# Nanobody substitutions against an M48 family metallopeptidase

The target is an M48 family metallopeptidase from Atopobiaceae.

Target sequence: MAGSSRCPGAPPPDEVYRAEVARRLPEVAARMERAVGARASGWQLRAMSTRWGSCTPGTGRIRINVRLAAYPPACLDYVVAHELTHLLEPGHGERFHVLLARAYPDERAIRALLRRPPHDVAATDSFPAGNTHETAAG

Starting nanobody, numbered sequentially along the chain: QVQLQESGGGLVQAGGSLRLSCAASGSTLSGYVVGWYRQAPGKQRELVAVIGGGRTYYADSVKGRFTISRDNAKNTVYLQMDSLRPEDTAVYYCNAYNPSDPLRQYWGQGTQVTVSS

A model of the two together, with the target as the first chain:
């Protein structure tokens, strides 16, 4: 639900967020797998209440919170890079941050955005288009 | 594996109606999340409507004028577009994916809708 003090329109249902993350994820995953140097074995899209993503290092499966679609596009990039880094380093110590910084150098600003309600930070960047130099093909 | 074909686009006067079809082959769309997107010249592709999980959703710009529906027997998803406006002019694309395999996205080739004033 939106947290605005005005009477805004109802927030989109999780299925809209899922569709938008699903649309963006193939390109984001490919780019971040190259930047991090790790490849996930599988991806799941979930509406999650307590986290933006998770990684099961033993299987290589990554879960992405669909509600990231309500945030600036860089937030999805960051969470994907963060979870891919867990394929290389399970903890959050110095080595994790060194590896993550190669793909995403300044996580502080993005983490600050992710702590805020989505209404306050994301409205102008919703539903960005895909790569403009390629046409859609079935 | 899944192939999508849009049809039903064309030229129509403002206030008119069109029905777009997205027919699937290679696999059933049952269980898939299916969306209609549109892209006007010089603009980014935008979501128009989604059907999946027993629910539908519409962008604010089309709510009340457009209706998405699914006919599983014909393996087809429709977008009924009523009260068309010149700003609805765009190429309309059908998109589908199985929630269990979200990196595998299917897109149609698009169908042109042109609304004259």

All structures here are computed, and every verdict on binding is a prediction drawn from a modelled interface rather than a measurement.

## CDR2 and CDR3 along the target's helix and strand

What happens when the starting nanobody takes p.Tyr57Trp in CDR2 and p.Pro102Lys in CDR3? The variant scores below its parent sequence, the best design so far, which is kept. In the parent, Tyr57 rests on the target's Pro12, Pro13 and Val16, and Pro102 on its Trp43 and Leu45. The variant has no reliable modelled placement, so we can only suspect that extra bulk or a charge sits poorly on these nonpolar patches.

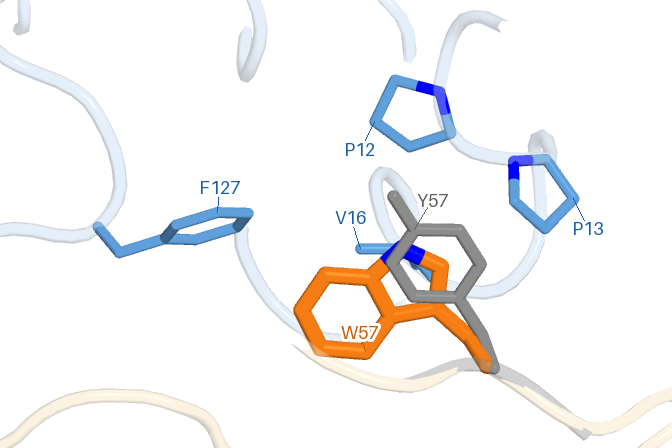
The p.Tyr57Trp variant is laid onto the earlier pose by target Pro12, Pro13, Val16 and Phe127, with the old side chain gray, the new one orange and target residues blue. The close-ups each come from a single predicted structure, whose polar contacts are dashed; the text follows the consensus of the predictions, so the two can differ.

How do p.Tyr57His and p.Pro102Ile fare at the same positions? This pair scores above the parent sequence and is carried forward. The smaller His57 keeps the target's Pro13 and Val16 but releases Pro12. Ile102 trades the target's Trp43 for Ala22 and Gln44 while keeping Leu45, plausibly a good use of a branched hydrophobic chain between helix and strand. The nanobody also shifts, and its Tyr97 and Gln105 stop packing against target Arg18 and Ala22, respectively. Neither substitution can take the credit alone.

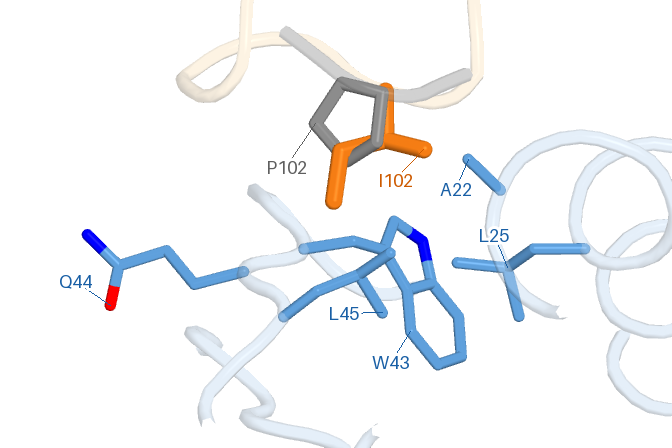
The p.Pro102Ile substitution is shown with target Ala22, Leu25, Trp43, Gln44 and Leu45.

What about p.His57Ile together with p.Gln105Arg in CDR3? The result falls far below the parent sequence, which stays. There, His57 lies on target Pro13 and Val16, while Gln105 hydrogen-bonds to the backbone of target Ala22 and leans on Pro26. No dependable pose emerges for the variant. Arginine may be too long to reproduce that bond, and would bring positive charge near the target's Arg23, but Ile57 could also be responsible.

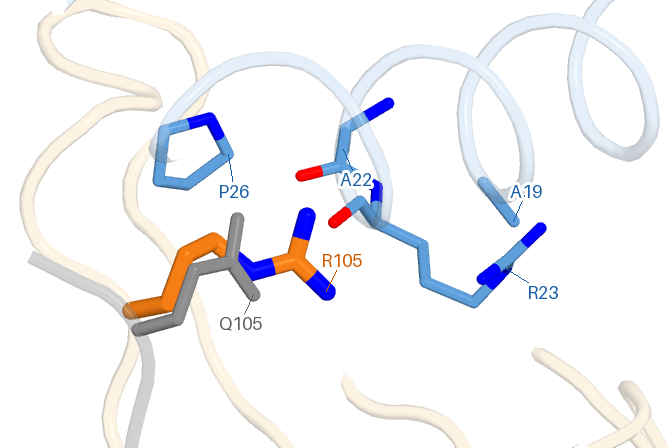
The p.Gln105Arg substitution appears beside target Ala19, Ala22, Arg23 and Pro26.

Where does p.His57Asn leave us when paired with p.Pro99Glu in CDR3? It scores above the parent sequence, and both substitutions stay. Asn57 adds the target's Glu15 to the existing Pro13 and Val16 contacts. Glu99 grazes target Arg18 and Trp43, where proline made no consistent contact, and the nanobody's framework Leu47 gains target Ala19. An acid near Arg18 may be favorable, although no salt bridge is seen.

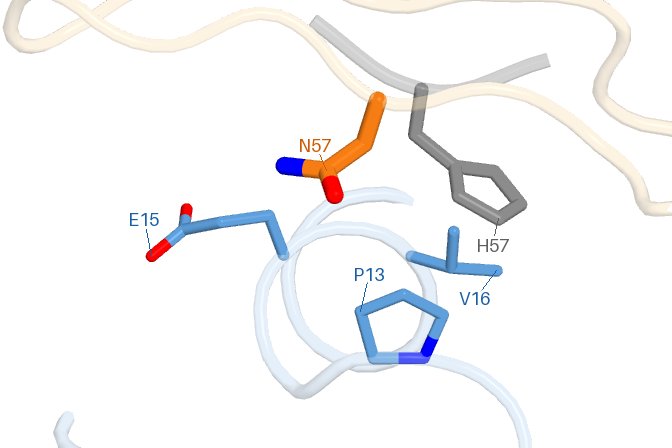
The p.His57Asn substitution is drawn with target Pro13, Glu15 and Val16.

Now take p.Arg55His and p.Asn57Gly, both in CDR2: which way does the prediction move? The variant scores above the parent sequence and replaces it. His55 still packs against the target's Glu15 but lacks the salt bridge Arg55 made. Gly57 gives up target Pro13 and Glu15 and only brushes Val16. These losses do not explain the gain, though smaller residues might let the loop settle more easily.

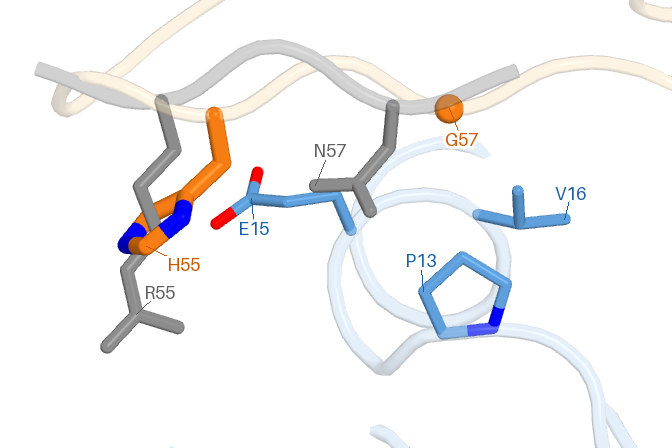
The p.Asn57Gly and p.Arg55His substitutions are shown near target Pro13, Glu15 and Val16.

## The Leu25–Trp43 patch and the surface around Glu15

What follows from p.Tyr58Leu in CDR2 with p.Leu103Gly in CDR3? This variant scores far below the parent sequence and is dropped. Tyr58 only skims the target's Val16, whereas Leu103 fills a hydrophobic patch formed by target Leu25, Ala29 and Trp43. The variant cannot be placed with confidence. Stripping away the leucine side chain is the likelier cause, though the pair does not prove it.

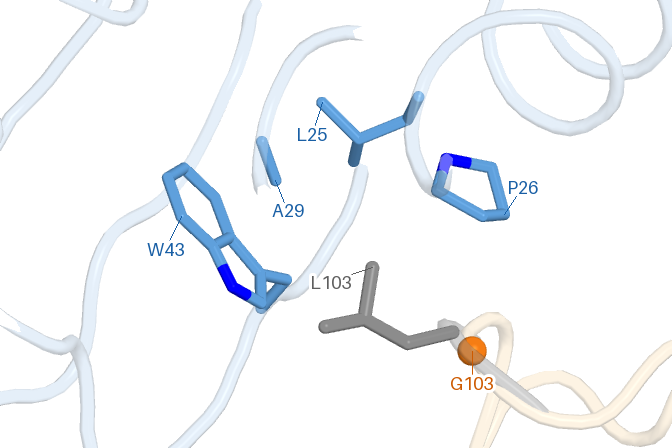
The p.Leu103Gly substitution is pictured with target Leu25, Pro26, Ala29 and Trp43.

How does CDR2 respond to p.Val50Phe and p.Gly52Asn? Together they score far below the parent sequence, so neither is kept. Val50 sits against the target's Glu15 and Ala19; Phe50 keeps Glu15 but exchanges Ala19 for Val16. Asn52 makes no lasting contact, whereas glycine just reached target Glu15. Perhaps the ring is too large to lie close against the helix.

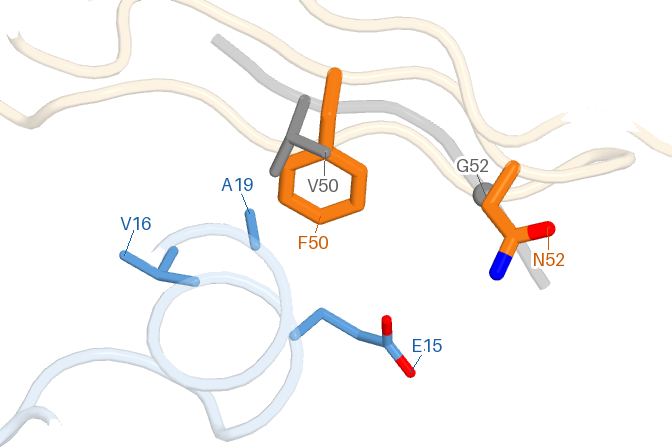
The p.Val50Phe and p.Gly52Asn substitutions are shown with target Glu15, Val16 and Ala19.

And if CDR3 receives both p.Leu103Phe and p.Gln105Arg? The variant lands far below the parent sequence, which stands. It has no trustworthy pose, so we know only what is put at risk: Leu103 on the target's Leu25, Ala29 and Trp43, and Gln105 on its Ala22 backbone and Pro26. Arg105 has again accompanied a large drop, but again with a partner.

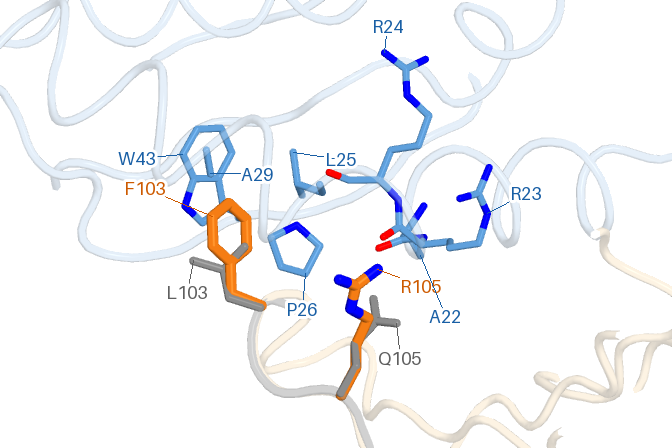
The variant with p.Leu103Phe and p.Gln105Arg is laid onto the earlier pose, by target Ala22, Arg23, Leu25, Pro26, Ala29 and Trp43.

What does p.Leu103Phe do alone? It too scores far below the parent sequence and is discarded. Phe103 keeps the target's Leu25, Ala29 and Trp43 and adds Pro26, while the nanobody's Val50 gains target Val16 and its Ile102 gains Leu25. But Ile102 loses target Ala22 and Gln44, and Gln105 loses Pro26. The ring seems to make room for itself at its neighbors' expense. It could account for the previous drop without any help from Arg105.

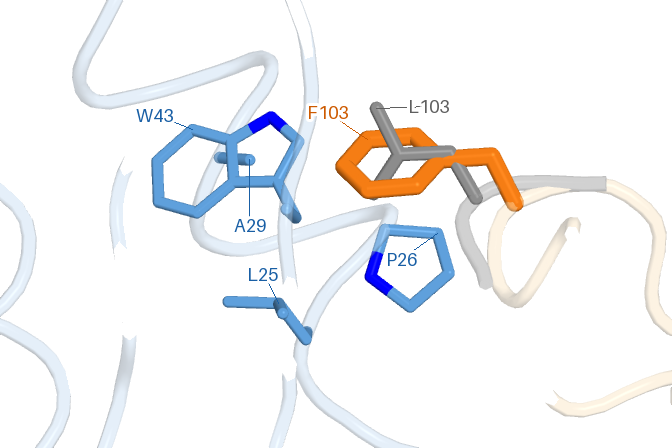
The p.Leu103Phe substitution is drawn against target Leu25, Pro26, Ala29 and Trp43.

How much difference does one extra carbon make, in p.Val50Leu? The variant scores far below the parent sequence, and valine stays. Leu50 retains the target's Glu15 but loses Ala19, and the nanobody's framework Tyr37 loses a hydrogen bond to the backbone of that same alanine. Both larger residues at position 50 thus give up Ala19, suggesting that compact valine lets the helix come close.

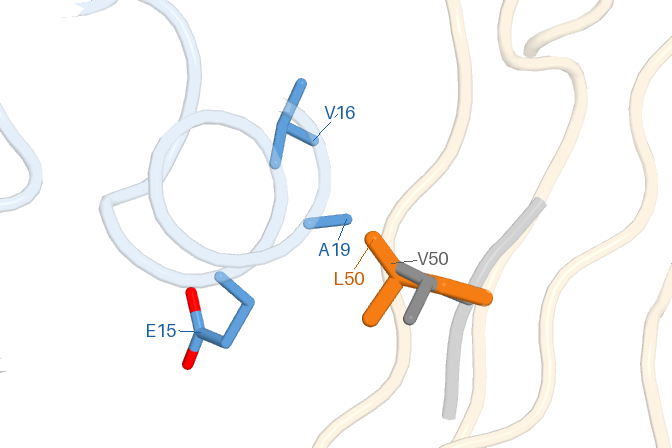
The p.Val50Leu substitution appears with target Glu15, Val16 and Ala19.

What comes of combining p.Tyr58Trp and p.Leu103Val? The pair scores far below the parent sequence and goes no further. Trp58, like tyrosine, only skims the target's Val16. The shorter Val103 keeps target Leu25 and Trp43 and trades Ala29 for Pro26. The pose moves: the nanobody's Ser100 backbone gains a hydrogen bond to target Arg61 and its Ile102 reaches Leu25, but its framework Trp107 leaves target Arg23. The new contacts apparently do not repay the losses.

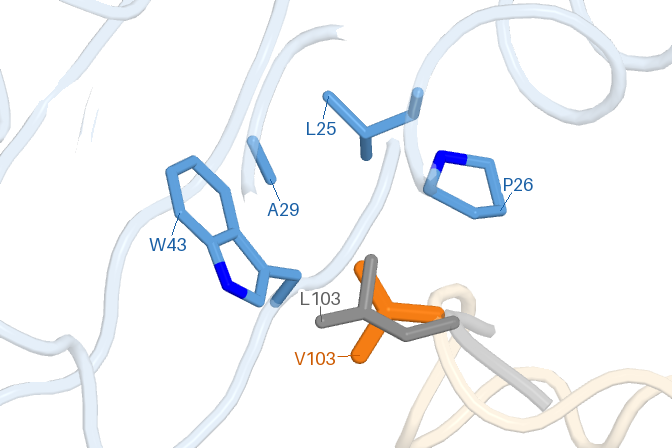
The p.Leu103Val substitution is shown beside target Leu25, Pro26, Ala29 and Trp43.

## Around Glu15, Arg18 and Trp43

What does p.Gly52Arg do in CDR2? The variant scores above the parent sequence and takes its place. Glycine hardly reached the target's Glu15, whereas Arg52 forms a salt bridge with it and packs along target Arg18. That brings two positive charges close together, but the bridge and packing appear to outweigh the repulsion. This gain belongs to a single substitution.

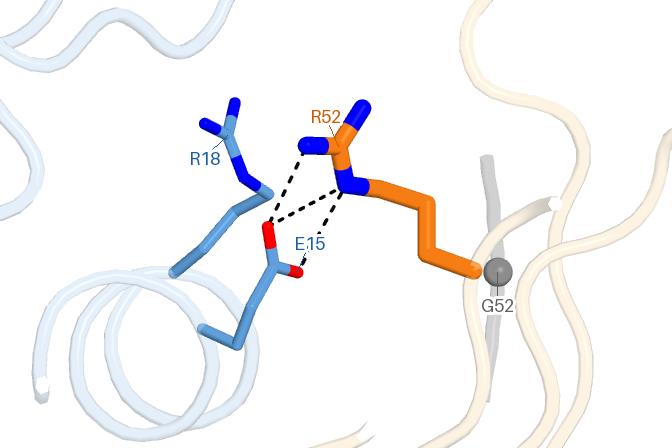
The p.Gly52Arg substitution is shown with target Glu15 and Arg18, the old binder laid onto the new pose.

With Arg52 present, how do p.Tyr58Trp and p.Leu103Val fare? They score below the new parent sequence and are left out. Trp58 now lies on the target's Gly9, Ala10 and Pro11, where tyrosine only grazed Val16. Leu103 covers target Leu25, Pro26, Ala29 and Trp43 in this parent, but Val103 holds just Pro26 and Trp43. The nanobody's Ile102 picks up target Leu25, and its Val50 loses Glu15. Valine may be too short for the patch, although it is never tested without Trp58.

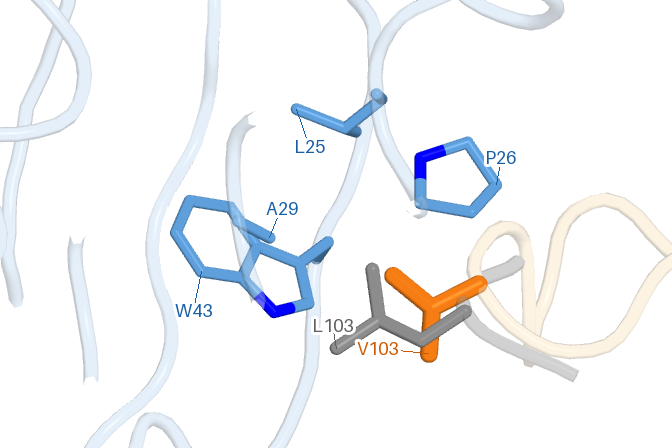
The p.Leu103Val substitution is pictured among target Leu25, Pro26, Ala29 and Trp43.

What should we expect of p.Arg52Tyr with p.Leu103Gly? This variant ends up far below the parent sequence, which is retained. No convincing pose is found. Tyrosine cannot make Arg52's salt bridge with target Glu15, and glycine has no side chain to cover target Leu25, Pro26, Ala29 and Trp43. Either loss could matter.

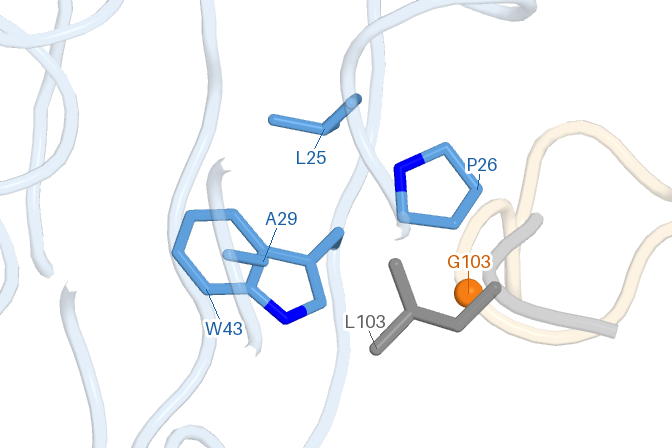
The p.Leu103Gly substitution is drawn near target Leu25, Pro26, Ala29 and Trp43.

How does p.His55Tyr in CDR2 compare? It scores about level with the parent sequence, so histidine remains. Tyr55 packs against the target's Glu15 as His55 does, and the larger ring finds no new partner.

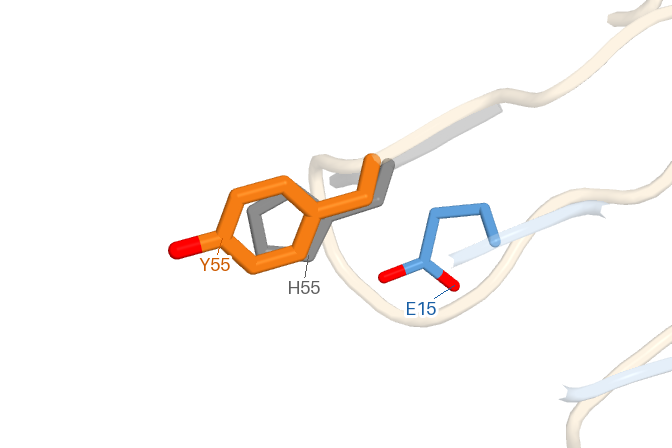
The p.His55Tyr substitution is shown with target Glu15.

And what of a smaller residue there, with p.His55Asn? This also scores about even with the parent sequence, which is kept. Asn55 preserves the contact with target Glu15, so that contact seems not to need a ring.

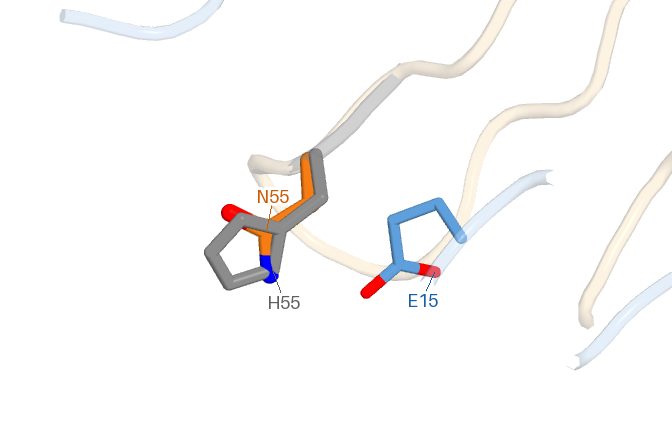
The p.His55Asn substitution appears next to target Glu15.

## What the target asks of a binder

The best design carries p.Gly52Arg, p.Arg55His, p.Tyr57Gly, p.Pro99Glu and p.Pro102Ile. It scores far above the starting nanobody, and its interface is predicted with confidence.

Final sequence: QVQLQESGGGLVQAGGSLRLSCAASGSTLSGYVVGWYRQAPGKQRELVAVIRGGHTGYADSVKGRFTISRDNAKNTVYLQMDSLRPEDTAVYYCNAYNESDILRQYWGQGTQVTVSS

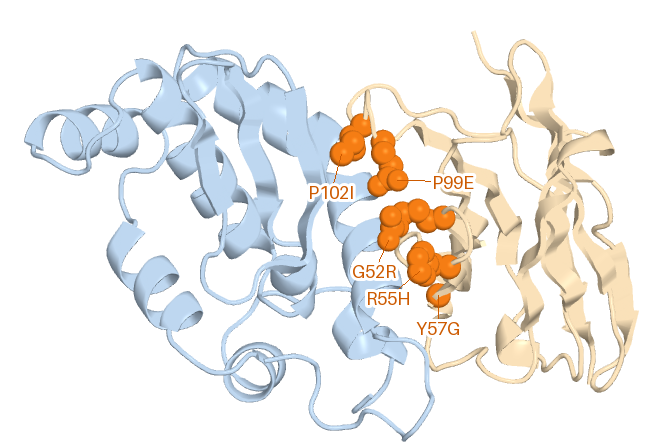
The whole final complex is shown with the target pale blue, the binder pale orange and side chains that differ from the start as orange spheres.

The predictions favor a binder that follows the target's helix from Glu15 to Ala29 and reaches the strand from Trp43 to Leu45. In CDR3, they favor a medium-sized aliphatic side chain at 103, with leucine covering target Leu25, Pro26, Ala29 and Trp43. Beside it, Ile102 spans target Ala22, Gln44 and Leu45, while Tyr97 packs on Ala22 and Gln105 hydrogen-bonds to its backbone. The framework contributes Tyr37 against target Arg23 and Leu47 against Val16 and Ala19.

In CDR2, they favor compact valine at 50 and a long, positively charged arginine at 52 to pair with target Glu15. Position 55 accepts histidine, tyrosine or asparagine about equally. Position 57 can do without a side chain, though Gly57, like Glu99 and Ile102, is only ever introduced alongside another substitution.

The clearest things to avoid are a larger residue at binder position 50 and phenylalanine at 103. Shortening 103 or putting arginine at 105 also looks unfavorable, on the weaker evidence of paired substitutions. In these models, a new contact is of little use if it costs the close fit of neighboring residues against the helix.